# Reshaping a nanobody against a Duganella RelE/ParE toxin

The target is a type II toxin-antitoxin system RelE/ParE family toxin from Duganella.

Target sequence: MTLPITFDPAATADVVDAVHWYEGQRKGLGARFYAEMTRVVKLAAAHPLRYPLTQSDIRRISLHRFPYSIYFRVEPKRLVVLAVFHARRNPSRLTP

Starting nanobody, numbered sequentially along the chain: EVQLVESGGGLVQAGGSLRLSCVASGISVATNVLAWYRQPPGNERDWVATIWYDLKVEADSVKGRFTVSRDNAKNTLYLQMNSLEPEDTATYYCWDRDNKIWGQGTLVTVSS

Predicted structure:
């Protein structure tokens, strides 16, 4: 069973920034980033407890073809995407 | 059978607005990754906008002027196009990424 997915507004902004950045690098690359990101989030929603915790109740899954990680929380009735960060970035927004 | 049917295209003067619709059957606009593309005369299809759940992204070339949206109850994808320019003249297609299915297209012509 696949959980319904919600994007926190900050995570939406992360994706918008990444898509625009990649599209600016090469036509079509932003669309490829978006597609890979959606595939990875779908995997997390289908297997929400498979992925390791980073802190408290936050889990992480990495993209295959892009140096980004998706940070999410599993709630009883949904998966919430909290951030979509470049792999080298410190996830300070997720720290208390 | 998956079908996507675009409508709402037409002739409009520069500065005007149009709303395109894409009625889906055989899939859910609520859960599928859906996009708008456009093909200017004599050119390749260019990405315009994508929507999935709460996540919307419009291409830089249309940002601030075009907005992608959906109505889950009507299983319909929309593209609101404001401040239209002659460079927006194209056939507009909706695309279901999950099934890799295109609609038939709807022509938008923007006159100066």
């Amino acid at each position: 069973m696949t959980l319904p997915i919600t994007f926190d507004p900050a995570a939406t902004a992360d994706v918008v920034d990444a898509v625009h950045w990649y599209e600016g690098q090469r036509k079509g690359l932003g669309a490829r980033f978006y597609a890979e990101m959606t595939r990875v989030v779908k995997l997390a929603a289908a297997h929400p407890l498979r992925y390791p915790l980073t802190q408290s109740d936050i889990r992480r899954i990495s993209l295959h073809r892009f140096p980004y990680s998706i940070y999410f929380r599993v709630e009883p009735k949904r998966l919430v995407v909290l951030a979509v960060f470049h792999a080298r970035r410190n996830p300070s927004r997720l720290t208390p | 059978e998956v079908q996507l049917v675009e409508s709402g295209g037409g002739l409009v003067q520069a500065g005007g607005s149009l709303r395109l619709s894409c009625v889906a059957s055989g899939i859910s606009v609520a859960t599928n990754v859906l996009a708008w593309y456009r093909q200017p005369p004599g050119n390749e299809r260019d990405w315009v906008a994508t929507i999935w759940y709460d996540l919307k992204v419009e291409a830089d070339s249309v940002k601030g002027r075009f907005t992608v949206s959906r109505d889950n109850a009507k299983n319909t994808l929309y593209l609101q196009m404001n401040s239209l320019e002659p460079e927006d003249t194209a056939t507009y297609y909706c695309w279901d990424r999950d099934n890799k299915i295109w609609g038939q297209g709807t022509l938008v012509t923007v006159s100066s």

Every structure and binding outcome here is a computational prediction rather than a measurement.

## 1. D54F

Binder D54, in CDR2, only grazes target T6, F7 and T12. With phenylalanine there, the mutant is predicted to bind far more weakly, so the starting design remains the incumbent. No reliable pose emerges, possibly because the ring needs more room than this spot offers.

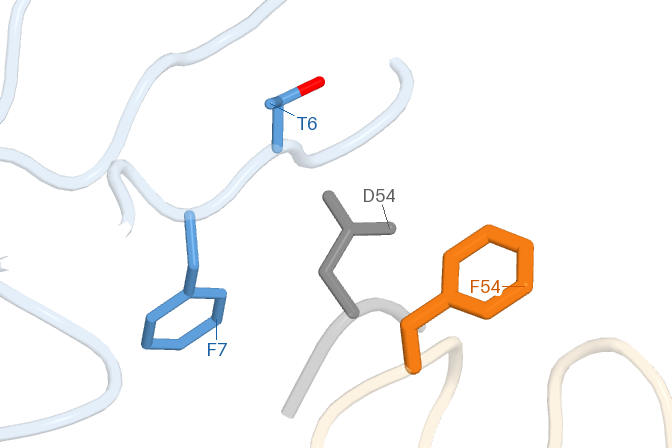
D54F beside target T6 and F7, with the old side chain gray, the new one orange and target residues blue. The close-ups each come from a single predicted structure, whose polar contacts are dashed; only those that persist from model to model count as bonds in the text.

## 2. D54Y

Tyrosine replaces the same lightly engaged aspartate. This mutant also comes out far behind in the prediction and cannot be placed with confidence. A hydroxyl does not rescue the ring, which suggests that bulk is the trouble.

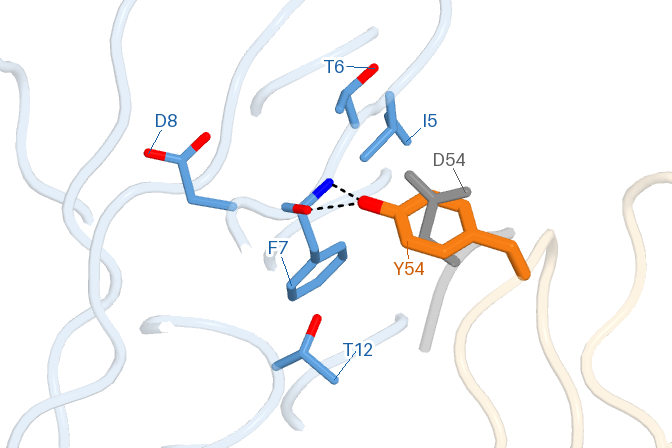
D54Y near target I5, T6, F7, D8 and T12.

## 3. Y53S

Binder Y53, in CDR2, rests against target I5. The serine mutant is expected to be a weaker binder than the incumbent. S53 hydrogen-bonds to the backbone of target I5, but that apparently does not repay the lost hydrophobic packing.

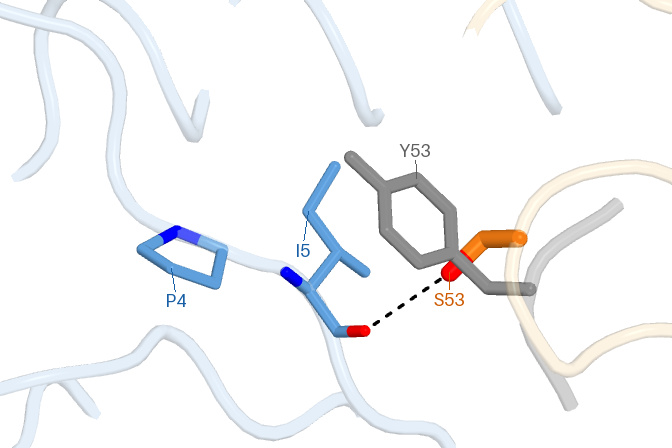
Y53S next to target P4 and I5.

## 4. T50I+Y53W+D98H

Binder T50 touches target Y34, Y53 touches target I5, and D98 in CDR3 forms a salt bridge with target K42. Swapping all three puts the mutant far behind in the prediction, with no trustworthy pose. Added bulk or the missing negative charge could be responsible, but their effects cannot be separated.

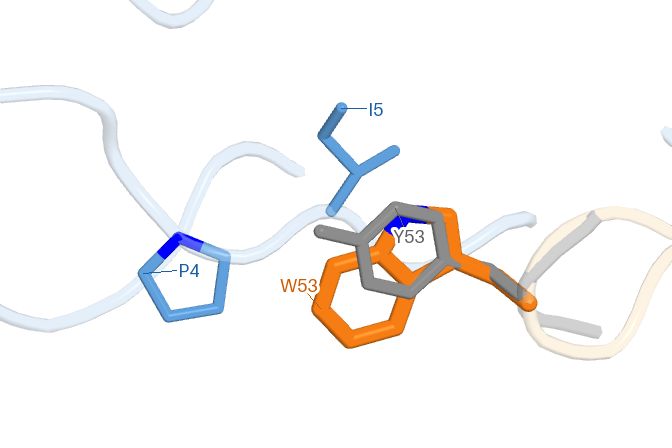
Y53W overlaid on the incumbent's pose, with target P4 and I5.

## 5. L55Y+V57Y

In CDR2, L55 nestles among target F7, T12, V15, Y34 and M37, while V57 meets target V19 and Y34. Predicted binding is much weaker with the two tyrosines. The complex is too uncertain to read contacts from, though either ring might overfill a space suited to an aliphatic side chain.

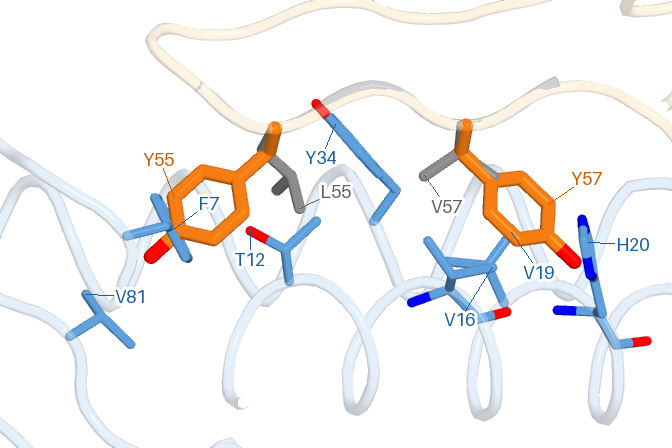
L55Y+V57Y laid onto the incumbent's pose, near target F7, T12, V19 and Y34.

## 6. W52F+Y53E

Binder W52 lies against target I5, F7, Y34, T38, V41 and K42, and its neighbor Y53 also covers target I5. The mutant is expected to be a far weaker binder. It finds no convincing pose, which could reflect the smaller ring, the new charge or both.

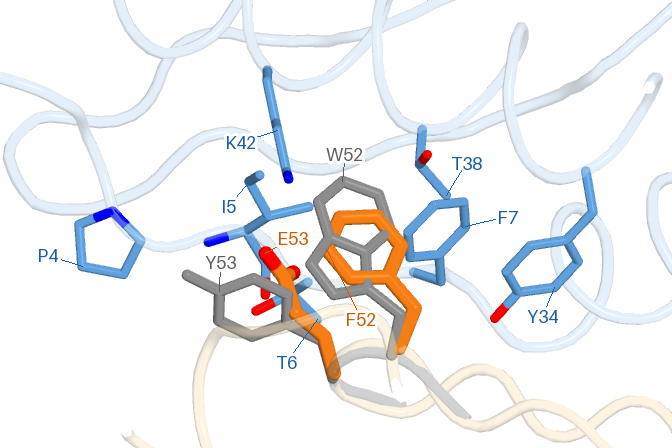
W52F+Y53E on the incumbent's pose, among target I5, F7, Y34, T38 and K42.

## 7. Y53E

Here glutamate alone replaces the tyrosine that covers target I5. The prediction again leaves the mutant far behind, without a dependable pose. Y53E is therefore enough to explain mutant 6, probably because a carboxylate is a poor partner for isoleucine.

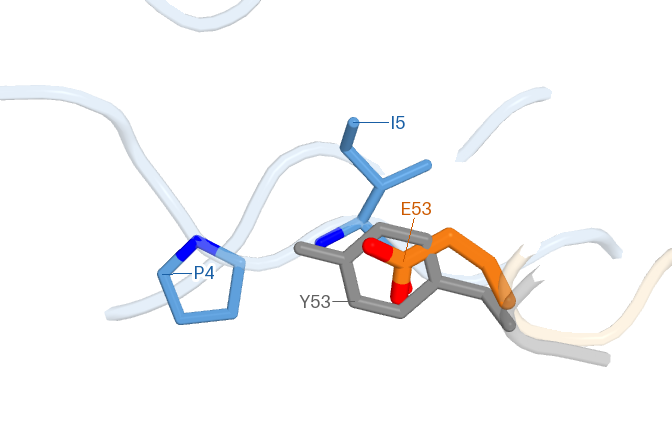
Y53E superimposed on the incumbent's pose, beside target P4 and I5.

## 8. V33Q+W52Y+D98W

V33 in CDR1 contacts target Y34 and T38, W52 covers the patch around target F7, and D98 pairs with target K42. Together, the swaps are predicted to weaken binding greatly. The pose is unresolved, so crowding and the loss of the salt bridge are only candidate explanations.

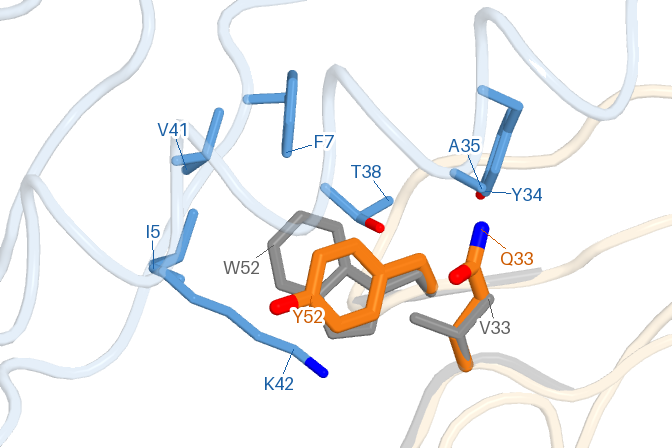
V33Q+W52Y placed on the incumbent's pose, with target F7, Y34, T38 and K42.

## 9. Y53R

Arginine now takes the place of the tyrosine against target I5. A much weaker binder is expected, and no clear pose forms. Both charges fare worse than neutral serine, which suggests that this nonpolar contact tolerates charge of either sign poorly.

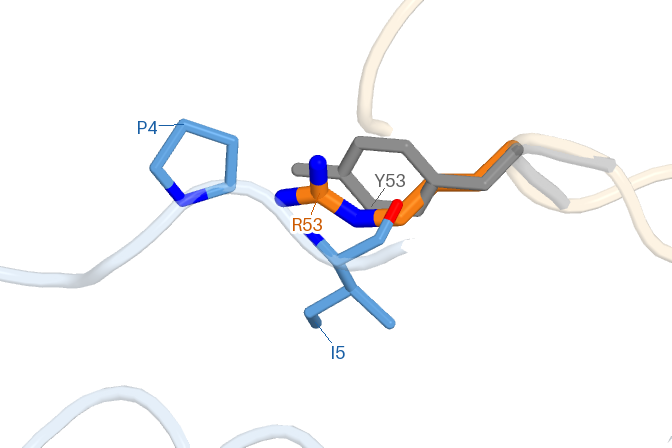
Y53R overlaid on the incumbent's pose, near target P4 and I5.

## 10. V33W

Tryptophan replaces the compact valine that touches target Y34 and T38. The mutant falls far behind in the prediction, leaving the starting design as the incumbent. Its placement is uncertain, but an indole is plausibly too large this close to the target helix.

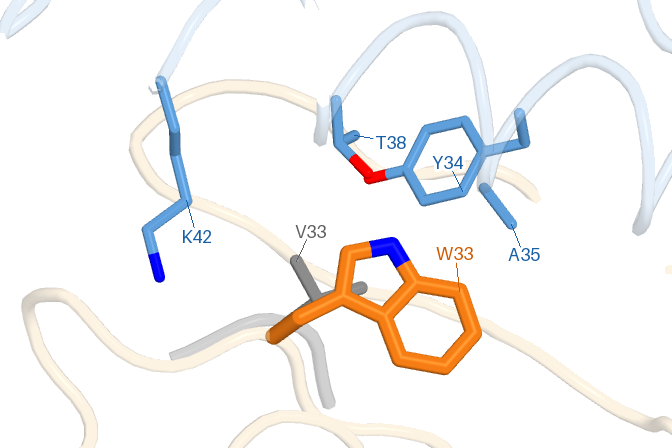
V33W facing target Y34, A35, T38 and K42.

## 11. W52F+D54N

These swaps alter binder W52, spread across the patch around target F7 and T38, and D54, which skims target T6, F7 and T12. The mutant is predicted to bind far more tightly and becomes the incumbent.

F52 keeps the packing against target I5, F7, T38, V41 and K42, though not Y34. N54 settles against target T6 and F7 and hydrogen-bonds to the F7 backbone. Nearby, binder Y53 picks up target P4, while L55 loses target M37.

Asparagine is about the size of aspartate but is neutral and can donate a hydrogen bond, which may suit this target strand. Neither swap is tested alone, so the credit belongs to the pair.

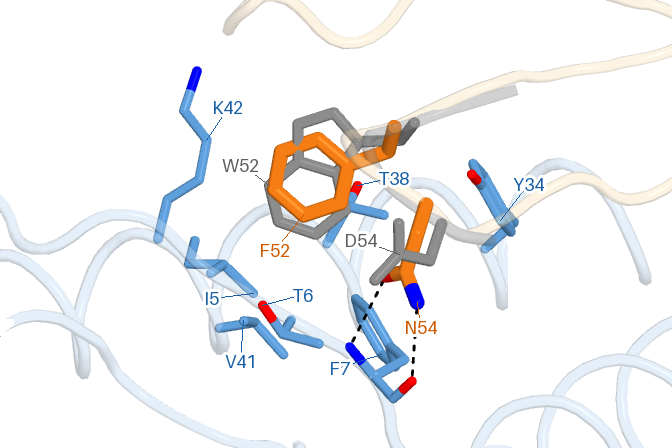
W52F+D54N with target I5, T6, F7, Y34, T38, V41 and K42.

## 12. T50Q+L55F+D98R

In the new incumbent, T50 touches target Y34, L55 sits among target F7, T12, V15 and Y34, and D98 bridges to target K42. This combination comes out far behind in the prediction and lacks a credible pose. Arginine may repel the target lysine, and phenylalanine may crowd the leucine's site, but neither effect is isolated.

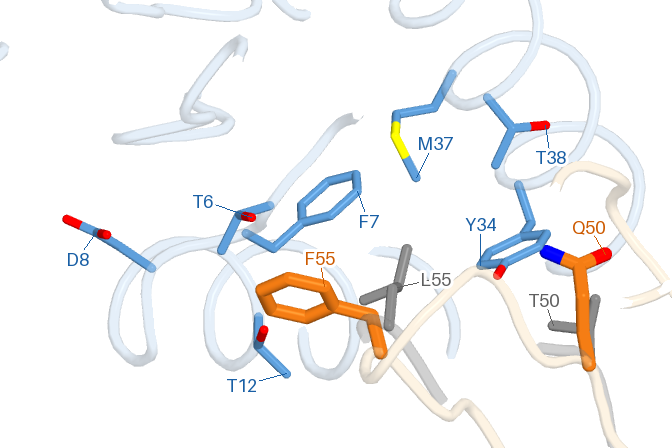
T50Q+L55F laid onto the incumbent's pose, near target F7, T12, Y34 and M37.

## 13. V33S

Binder V33, still against target Y34 and T38, becomes serine. The mutant is expected to be a stronger binder and takes over as the incumbent. S33 gives up target Y34 but stays against T38 and hydrogen-bonds to it. A small hydroxyl-bearing residue seems to match that threonine, consistent with tryptophan being too big here.

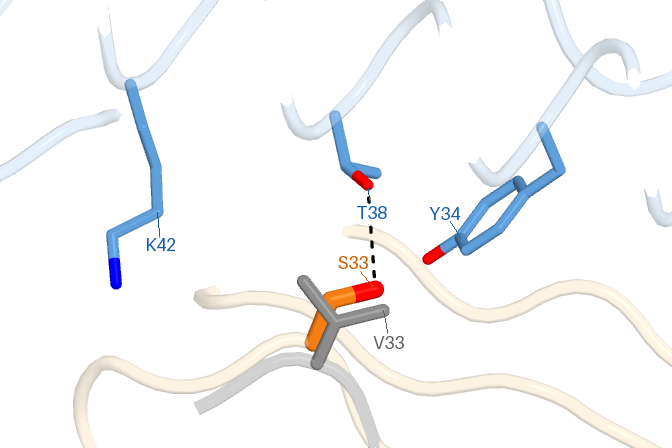
V33S beside target Y34, T38 and K42.

## 14. R97D

R97 in CDR3 leans on target A35, and this swap reverses its charge. The mutant comes out ahead in the prediction, so D97 is carried forward. The aspartate hardly reaches target A35, and the contacts do not explain the gain. Removing a positive charge near target R39 might help, although no salt bridge to it appears.

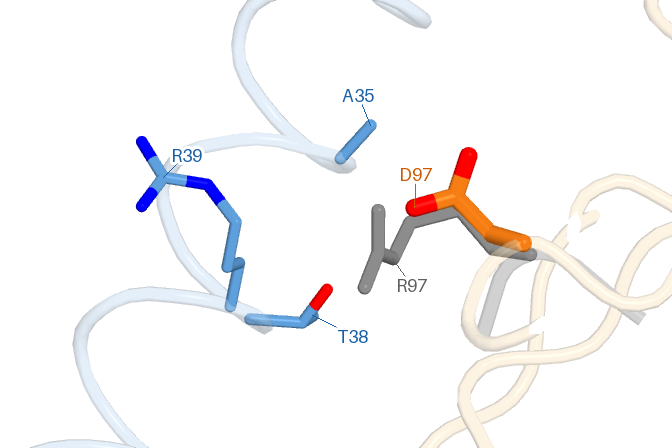
R97D with target A35, T38 and R39.

## 15. Y53E+V57K+D98A

Binder Y53 now covers target P4 and I5, V57 contacts target V19 and Y34, and D98 still pairs with target K42. The mutant is predicted to bind far more weakly, and the incumbent stays.

E53 retains only target I5, K57 retains only target V19, and A98 makes no lasting contact. Backbone hydrogen bonds also vanish elsewhere, including those from binder T31 to target K42 and from binder E58 to target H20. Y53E was harmful alone earlier, but the reduced packing at 57 and the broken salt bridge may add to the damage.

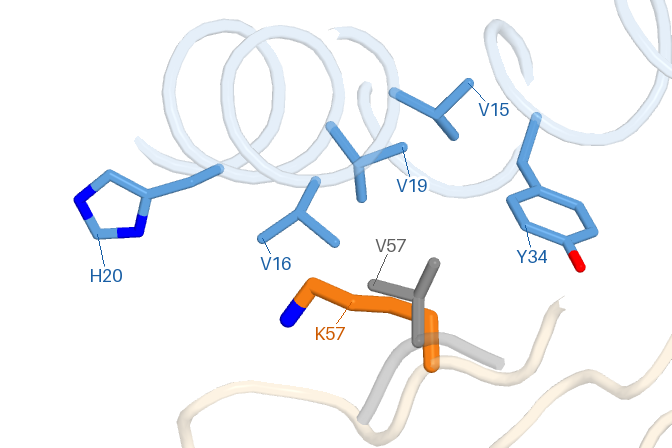
V57K among target V15, V16, V19, H20 and Y34.

## 16. T50Y+K56T+D97F

Binder T50 rests on target Y34, while K56 and D97 only brush target V16 and A35, respectively. Tighter binding is predicted, and all three swaps join the incumbent.

Y50 reaches target A31 as well as Y34, F97 lies against target Y34 and A35, and T56 stays at the fringe of target T12 and V16. Framework contacts shift too. Binder E44 replaces D46 as the salt-bridge partner of target K27, leaving D46 near the like-charged target E23, and binder W47 trades target A31 for H20.

Extra aromatic packing around target Y34 is a plausible reason for the gain, though no single swap can claim it.

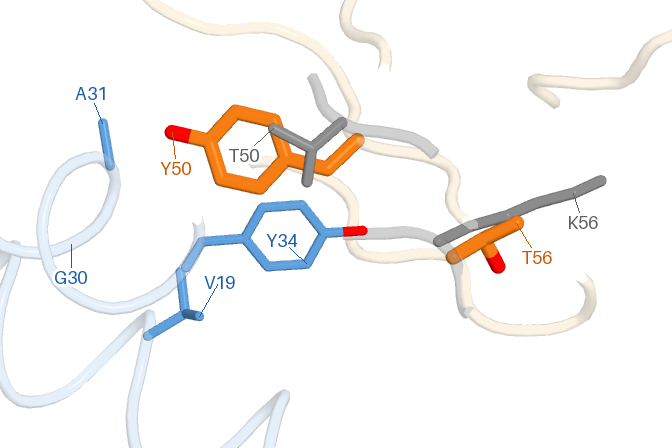
T50Y+K56T near target V19, G30, A31 and Y34.

## What this target wants from a binder

The best design overall is mutant 16, which carries V33S+T50Y+W52F+D54N+K56T+R97F. It is predicted to bind far more tightly than the starting nanobody, with a confidently modelled interface.

Final sequence: EVQLVESGGGLVQAGGSLRLSCVASGISVATNSLAWYRQPPGNERDWVAYIFYNLTVEADSVKGRFTVSRDNAKNTLYLQMNSLEPEDTATYYCWDFDNKIWGQGTLVTVSS

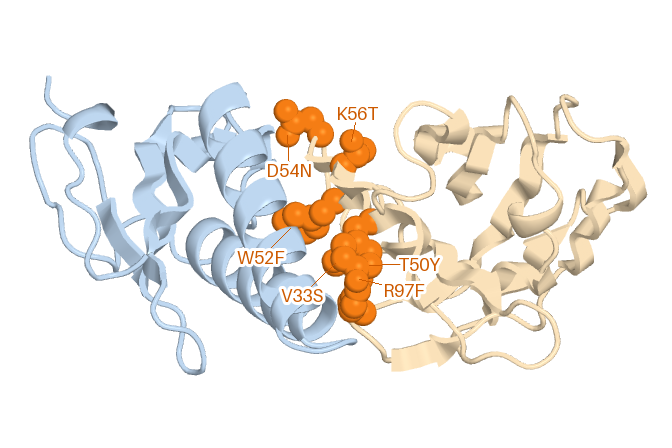
The whole final complex, with the target pale blue, the binder pale orange and side chains that differ from the start as orange spheres.

The predictions favor an interface carried by CDR2, covering the target strand at I5 to F7 and the helical surfaces around V19, Y34 and T38. On the binder, that means aromatic rings at 52 and 53, a small neutral amide at 54 (favored together with F52), and aliphatic side chains at 55 and 57.

Around that core, they favor a small hydrogen-bonding residue at binder 33, facing target T38. Rings at binder 50 and 97 do well against target Y34, although they are tested only together with T56. The best design also keeps framework W47 against target V19, and D98 paired with target K42. Every mutant that drops D98 falls behind, but always alongside other swaps.

The predictions disfavor large rings at binder 33 and 54, and either charge or a cut to serine at 53. Rings at 55 and 57 and lysine at 57 look risky too, on the less direct evidence of combined swaps.